Substitutions in a minibinder against a PemK/MazF family toxin

The binder covered a surface of strands and loops on a bacterial type II toxin-antitoxin system toxin of the PemK/MazF family. Exposed leucines and a proline lay there alongside lysines and arginines, and the starting minibinder, 71 residues long, met them with two helices. All structures and binding effects described here were computed, not measured.

Target: MTRFEFGDIVLLNAFPYFHLSEVKKRPAVVLADTGDYDFIIARITSGDARDAYDFVVSSWKQCGLLLASVIRLSKIATLDKRLVLKKLGKLGSPERKKIRSHLKILFDL

Starting binder: MSNKELKKKLKILKEFKKSAKEFLHKKFEEKKKPGRDDDEDDKLDDLIYEGWTEFIMAEDEVEELEEMMQQ

Backbone model:
Amino acid sequence: MTRFEFGDIVLLNAFPYFHLSEVKKRPAVVLADTGDYDFIIARITSGDARDAYDFVVSSWKQCGLLLASVIRLSKIATLDKRLVLKKLGKLGSPERKKIRSHLKILFDL
Amino acid sequence: MSNKELKKKLKILKEFKKSAKEFLHKKFEEKKKPGRDDDEDDKLDDLIYEGWTEFIMAEDEVEELEEMMQQ
Repeated sequence: MTRFEFGDIVLLNAFPYFHLSEVKKRPAVVLADTGDYDFIIARITSGDARDAYDFVVSSWKQCGLLLASVIRLSKIATLDKRLVLKKLGKLGSPERKKIRSHLKILFDL
Repeated sequence: MSNKELKKKLKILKEFKKSAKEFLHKKFEEKKKPGRDDDEDDKLDDLIYEGWTEFIMAEDEVEELEEMMQQ
């Protein structure tokens, strides 16, 4: 069983029952792996930050992303690990610390 | 697989890889332009990430075949 770590950047392929009309390949950041067949991720997009829960990935090249990217921390999902096509990289320690802070705000912790 | 078949397969893969790289370059240039709505931007990302996946897989296969031909 593959284990992922907080801050891993992965490329996902969605199964049809999670995406009704089409399969889309998209990057995501891993937020948690509880050791079963699933893991928890947040979506990554190439668009601009829209709200206070979006995190701009300043080091996107070093993380293995193809484009300047934003993590939409409010777009969290539990997904099957078999959706992972490839691990692209991992966020650096400063970025992981900032994301923890954003998550605390999101969840009012 | 014979050396002749390996060379033919390599030629096809390298041509595909070149075409995929050119496609991606065009999509990256398109991505730099403003004015897309969210749906258009999402569809452009679909094309970019699909093409990038195909390029990476072709790149890996070329490397495998080239290693098989090195003796």

Each trial was made on the parent sequence, meaning the best design up to that point, and compared with it. Substitutions are always in the binder, and the contact partners named for them belong to the target.

Trial 1. K31Y/D38E/D41N/Y49Q altered both helices. Lys31 had hydrogen-bonded to target Ser46 and rested on Leu67, Asp38 had paired with Arg50, Asp41 had no steady partner, and Tyr49 had lain against Lys25, Pro27 and Leu66. The variant was predicted to engage the target less tightly than the parent sequence. It had no reliable pose, and no single substitution could be blamed.

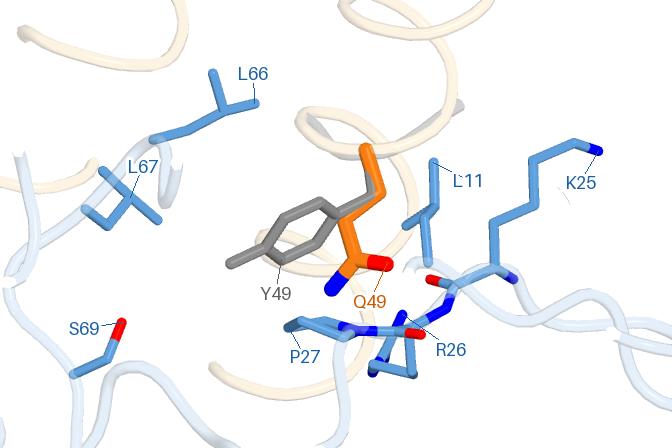
Y49Q laid onto the parent's pose near target Lys25, Pro27 and Leu66, with the old side chain gray, the new one orange and target residues blue. In every panel, a dashed line is a polar contact in that particular model; the text follows the consensus of the predictions, so the two can differ.

Trial 2. Y49L alone replaced the ring lying against target Lys25, Pro27 and Leu66. Predicted binding trailed that of the parent sequence. The pose was uncertain, but leucine may have been too short to cover the same surface.

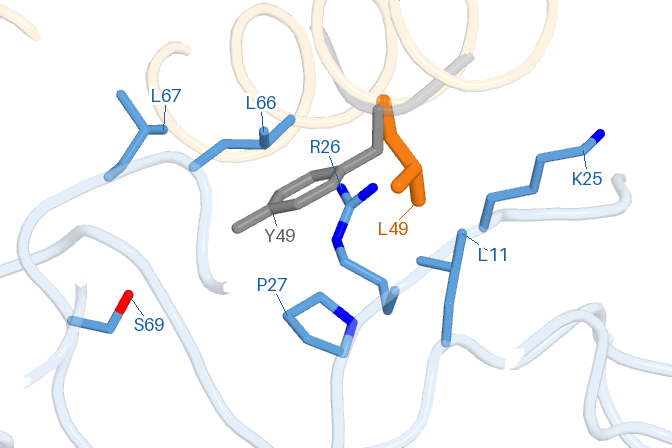
Y49L laid onto the parent's pose near target Lys25, Pro27 and Leu66.

Trial 3. D38E/D42N/E50D/I56P changed the second helix. Asp38 had formed a salt bridge with target Arg50, Asp42 with Lys24 and Arg26, and Glu50 with Lys25, while Ile56 had grazed Lys86. In the model, this looked like a step backward. No dependable pose emerged; the lost charge at 42 and a helix-breaking proline were both plausible causes.

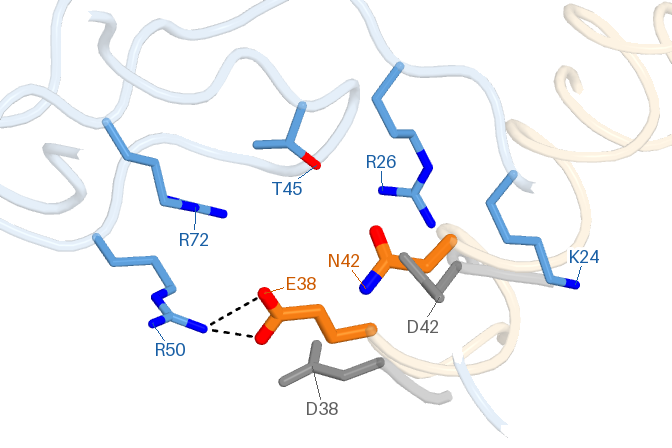
D42N and D38E near target Lys24, Arg26 and Arg50.

Trial 4. Y49D put an acid in place of the tyrosine that contacted target Lys25, Pro27 and Leu66. The binder's hold was expected to loosen. It could not be placed with confidence. Despite the basic residues nearby, a short carboxylate probably suited this partly nonpolar spot poorly.

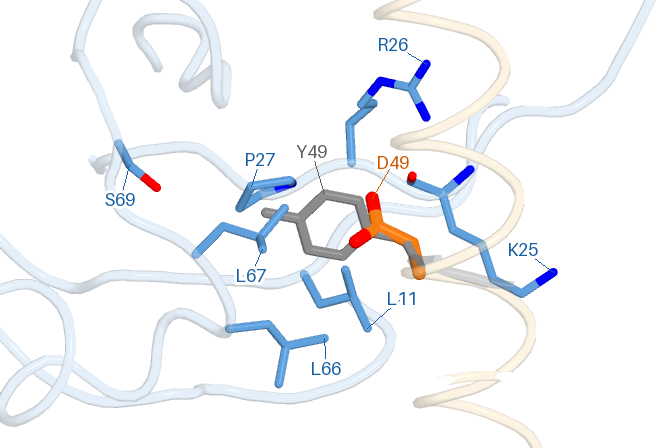
Y49D laid onto the parent's pose near target Lys25, Arg26 and Pro27.

Trial 5. D46E/Y49N changed the same tyrosine along with Asp46, which had leaned on target Lys24 and paired with Arg26. This binder was predicted to engage less tightly than the parent sequence. Its pose was unresolved. The result fitted a need for a long, largely nonpolar side chain at 49, although D46E may have contributed.

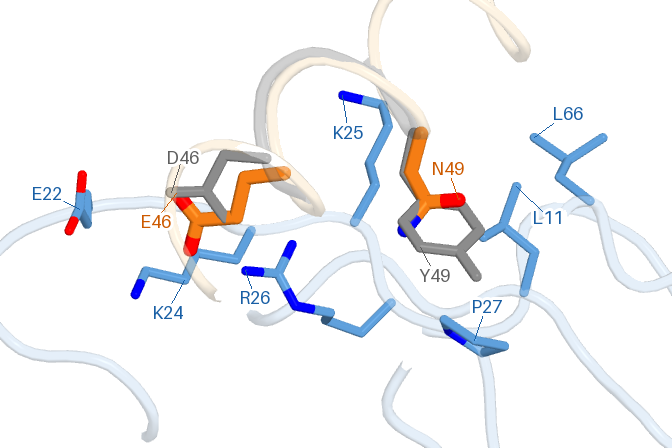
Y49N and D46E laid onto the parent's pose near target Lys24, Arg26 and Pro27.

Trial 6. I48V trimmed a side chain that had rested on target Leu67. Predicted binding resembled that of the parent sequence, which was retained. Val48 only brushed Leu66 and Leu67. Binder Asp42 traded its salt bridges with target Lys24 and Arg26 for one with Arg50, Asp38 drew closer to Arg50, and Glu50 lost its bridge to Lys25. Close packing at 48 seemed to matter little.

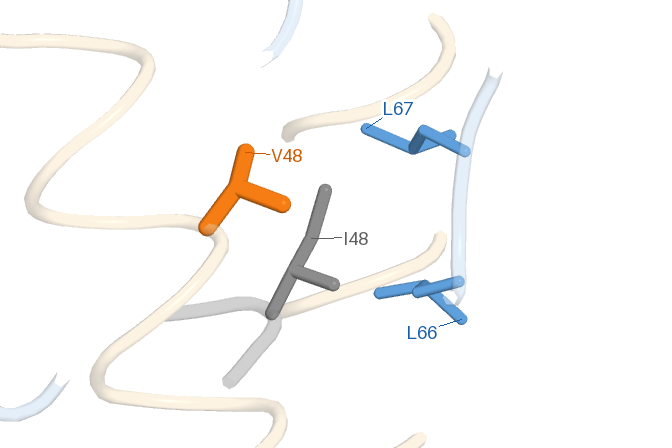
I48V beside target Leu66 and Leu67.

Trial 7. W52H/I56E replaced Trp52, which had covered target Leu11, Leu66 and Leu88, and Ile56, which had grazed Lys86. The pair looked like an improvement in the model and was carried forward. His52 kept only Leu66, while Glu56 formed a salt bridge with Lys86. Binder Asp42 gained a hydrogen bond to target Thr45 but lost its bridge to Lys24, and Asp45 reached the Ser46 backbone and Leu67. The polar gains may have outweighed the lost packing, but neither substitution was tested alone.

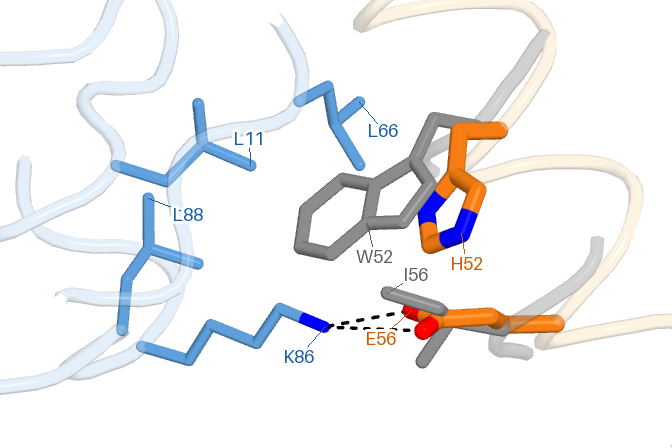
W52H and I56E near target Leu11, Leu66, Lys86 and Leu88.

Trial 8. F28L/K31R/D42A/E56F changed Phe28 and Lys31, both against target Leu67, with Lys31 also bonded to Ser46. Asp42 had engaged Arg26 and Thr45, and Glu56 had paired with Lys86. With these substitutions, the hold was predicted to loosen. No credible pose was found. Removing two acids that faced basic residues was one possible cause.

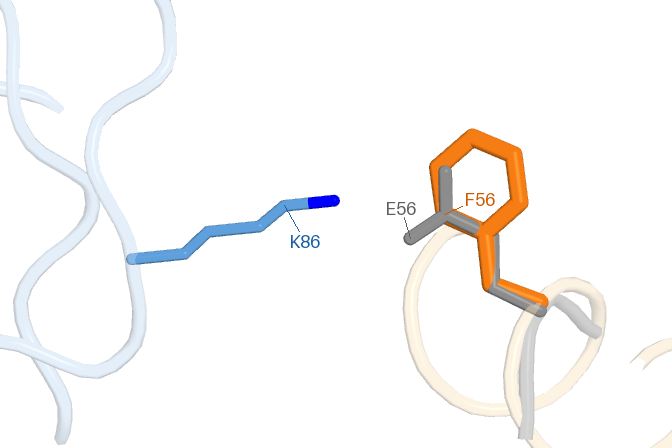
E56F laid onto the parent's pose beside target Lys86.

Trial 9. L24M changed a first-helix residue with no steady target contact. The binder bearing it was predicted to engage far more tightly and became the parent sequence. Met24 settled on target Leu66 and Leu67, and the pose shifted. Binder His25 reached Leu67, and Phe28 reached Ser46 and Gly47. Lys31 left Leu67, and the recently gained hydrogen bonds of Asp42 and Asp45 disappeared. Methionine's longer, flexible chain probably reached nonpolar surface that leucine could not.

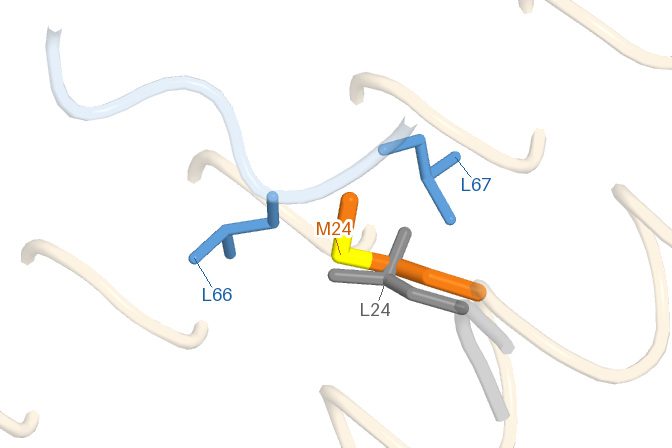
L24M beside target Leu66 and Leu67, with the old binder laid onto the new pose.

Trial 10. In I12E/Y49M/E50G/E56I, Ile12 had no steady partner, while Tyr49 had contacted target Lys25, Arg26 and Pro27 and bonded to the Ser46 backbone. Glu50 had paired with Lys25, and Glu56 had paired with Lys86 and touched Leu88. Predicted binding surpassed that of the parent sequence, and all four were carried forward. Met49 stretched across Arg26, Pro27, Ile44, Thr45 and Ser46, and the restored Ile56 covered Leu11, Leu66 and Leu88. Gly50 scarcely met Lys25, and Glu12 stayed off the interface. Binder Asp42 gained bridges to target Arg50 and Arg72, while His25 and Ile48 lost their packing on Leu67. Better packing at 49 and 56 may have offset the surrendered salt bridges, though the credit could not be divided.

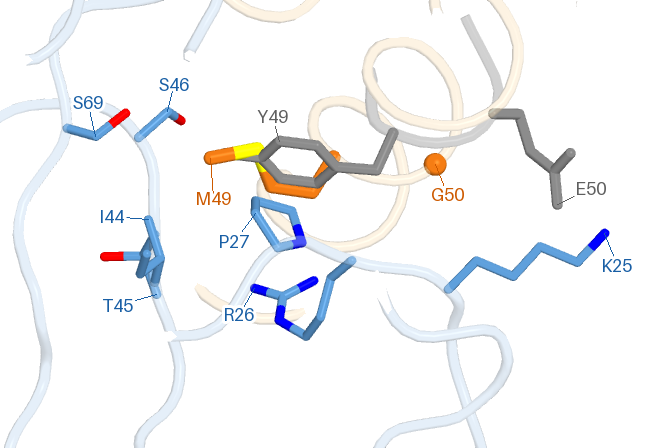
Y49M and E50G near target Lys25, Arg26, Pro27, Ile44, Thr45 and Ser46.

Trial 11. K31Q/I48V/E54M/E63I changed Lys31, bonded to the side chain and backbone of target Ser46, and Ile48, lightly touching Ser46 and Leu67. Glu54 had paired with Lys25, and Glu63 had no steady partner. The model made this a step backward. Gln31 kept a bond to Ser46 but lost the backbone one, and Met54 touched Lys25 without a charge to pair. Binder Phe28 also left target Gly47. The lost polar contacts were likelier causes than I48V, which had earlier been neutral.

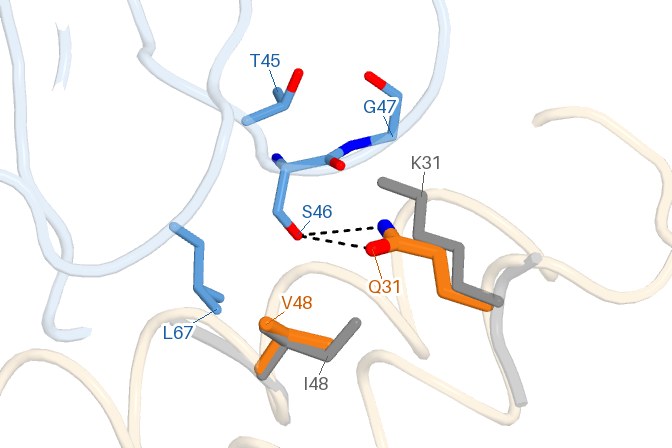
K31Q and I48V near target Ser46, Gly47 and Leu67.

Trial 12. D46Q/I48L/M49H/F55L altered Asp46, the partner of target Lys24 and Arg26, and the lightly engaged Ile48. Met49 had spanned Arg26, Pro27 and Ile44 to Ser46, and Phe55 had rested on Leu66. The hold was expected to loosen greatly. Without a reliable pose, the lost charge at 46 and the polar ring at 49 remained only suspects.

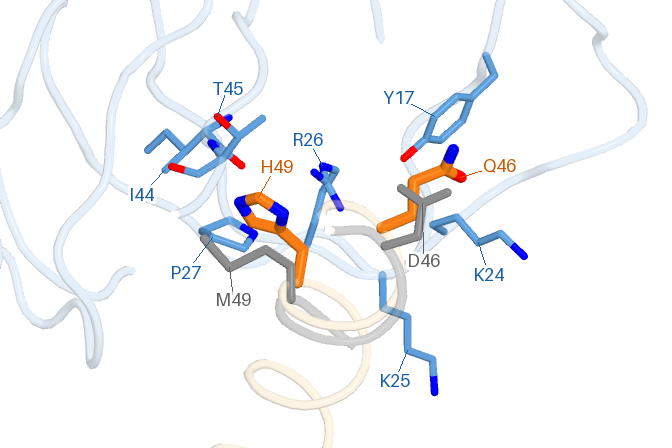
M49H and D46Q laid onto the parent's pose near target Lys24, Arg26, Pro27 and Ile44.

Trial 13. D45H/D46K/H52I/D60Y replaced Asp45 and Asp46, both paired with target Arg26, with Asp45 also bonded to Ser46. His52 had contacted Leu65 and Leu66 and bonded to the Leu66 backbone, and Asp60 had paired with Lys86. The variant was predicted to engage far less tightly. Its placement was uncertain, but removing three acids and adding a lysine probably worked against this basic surface.

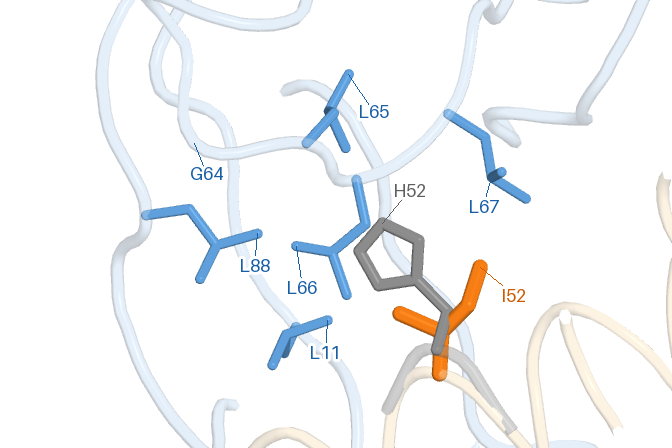
H52I laid onto the parent's pose near target Leu65 and Leu66.

Trial 14. D42Y/D46S/I48F/M49L changed Asp42, paired with target Arg50 and Arg72, and Asp46, paired with Arg26. Ile48 had brushed Ser46 and Leu67, and Met49 had reached from Arg26 to Ile44 and Ser46. Predicted binding fell far behind that of the parent sequence. No trustworthy pose remained, and the effects of losing two acids could not be separated from those at 48 and 49.

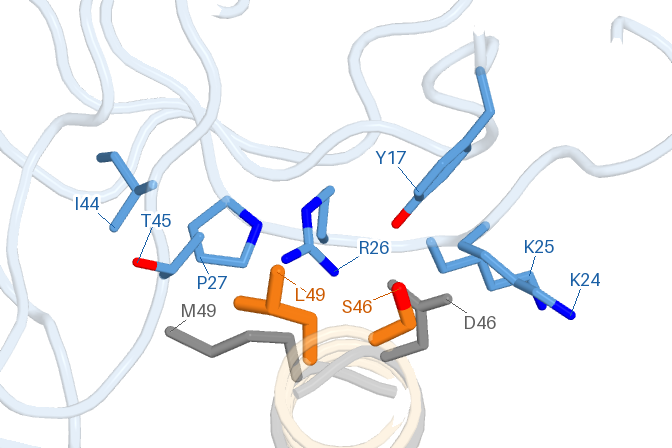
M49L and D46S laid onto the parent's pose near target Lys24, Arg26, Pro27 and Ile44.

Trial 15. F28L/K31L/D42Q/H52M replaced Phe28, which covered target Ser46, Gly47 and Leu67, and Lys31, bonded to Ser46. Asp42 had bridged Arg50 and Arg72, and His52 had bonded to the Leu66 backbone. This looked like a large step backward in the model. Leu28 kept only Leu67, Leu31 merely touched Ser46, and Gln42 grazed Arg43. Met52 added Pro27 but lost the hydrogen bond, and binder Met24 left target Leu66. The small packing gains apparently could not replace so many polar contacts.

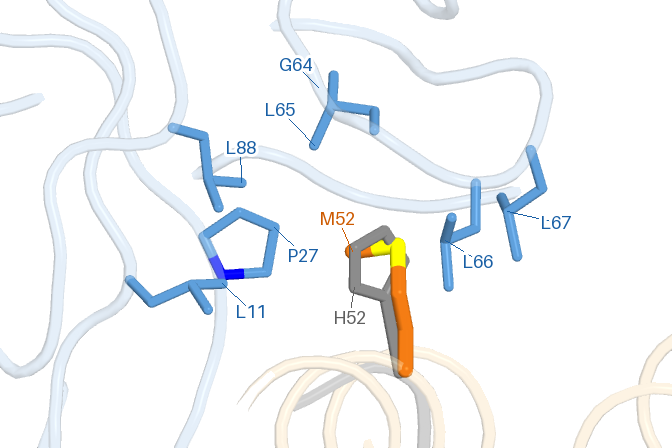
H52M near target Pro27, Leu65 and Leu66.

Trial 16. M49L alone changed the side chain spanning target Arg26, Pro27, Ile44, Thr45 and Ser46. The hold was predicted to loosen sharply. Leu49 kept Arg26, Pro27 and Thr45 but missed Ile44 and Ser46. As in trial 2, being nonpolar was not enough, and the position appeared to need more reach than leucine offered.

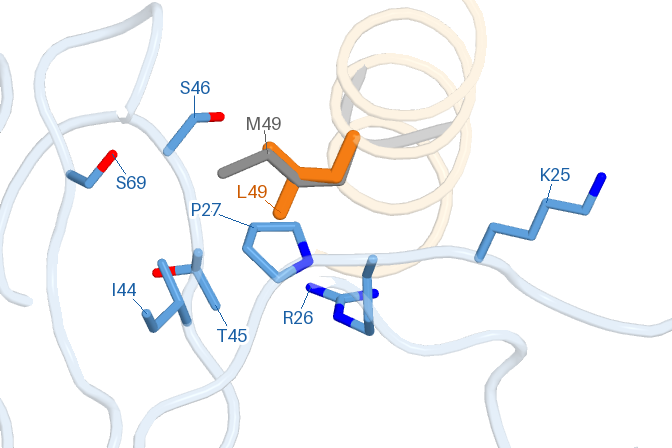
M49L near target Arg26, Pro27, Ile44, Thr45 and Ser46.

Trial 17. D38Y/F55R/M57L/D60E changed Asp38 and Asp60, paired with target Arg50 and Lys86 respectively, and Phe55 and Met57, resting on Leu66 and Leu85. This binder was predicted to engage far less tightly than the parent sequence. It had no dependable pose. An arginine facing Leu66 and the lost acid opposite Arg50 were plausible causes.

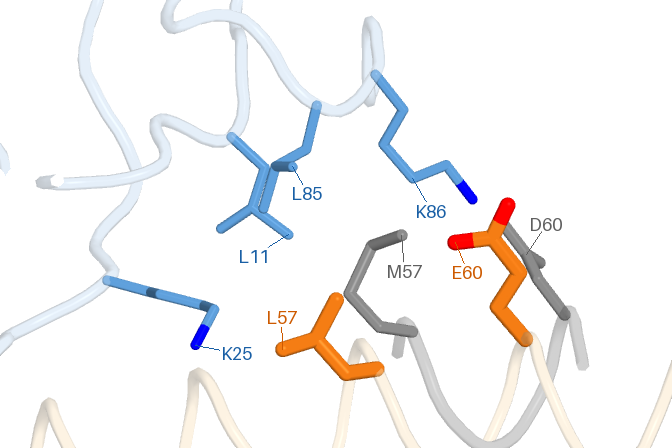
M57L and D60E laid onto the parent's pose near target Leu85 and Lys86.

The best design was that of trial 10, carrying I12E/L24M/Y49M/E50G/W52H, with position 56 back to isoleucine. It had a confidently modelled interface and was predicted to bind far better than the starting binder.

Final binder: MSNKELKKKLKELKEFKKSAKEFMHKKFEEKKKPGRDDDEDDKLDDLIMGGHTEFIMAEDEVEELEEMMQQ

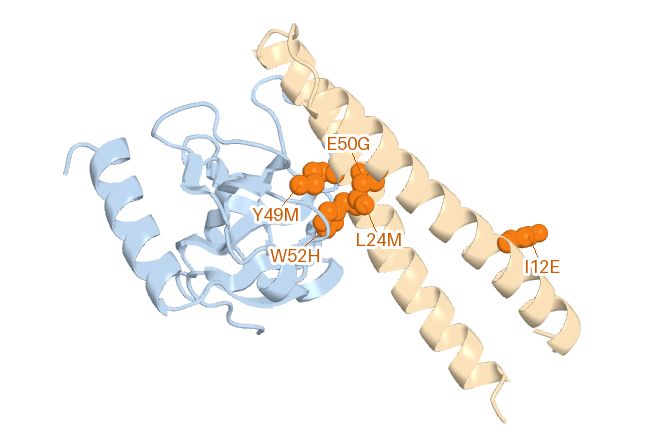
The final complex, with the target pale blue, the binder pale orange and the side chains that differ from the start shown as orange spheres.

The predictions favored long, largely nonpolar side chains at binder positions 24 and 49, where single substitutions gave the clearest evidence. Met24 reached target Leu66 and Leu67, and Met49 lay between Pro27 and the strand from Ile44 to Ser46. Binder Phe28, Phe55, Ile56 and Met57 extended the packing over the target's leucines, while Lys31 and His52 supplied hydrogen bonds to target Ser46 and the Leu66 backbone.

Around that packing, the predictions favored acids: binder Asp38, Asp41 and Asp42 facing target Arg50, with Asp42 also reaching Arg72; Asp45 and Asp46 facing Arg26; Glu54 facing Lys25; and Asp60 facing Lys86. Support for these came from modelled contacts and combined substitutions, so their individual worth remained uncertain. Position 48 tolerated valine in the starting binder, and the acids at 50 and 56 could be given up alongside other changes. The models argued against leucine at 24, against leucine or small polar residues at 49, and against stripping acids from the stretch between 38 and 46.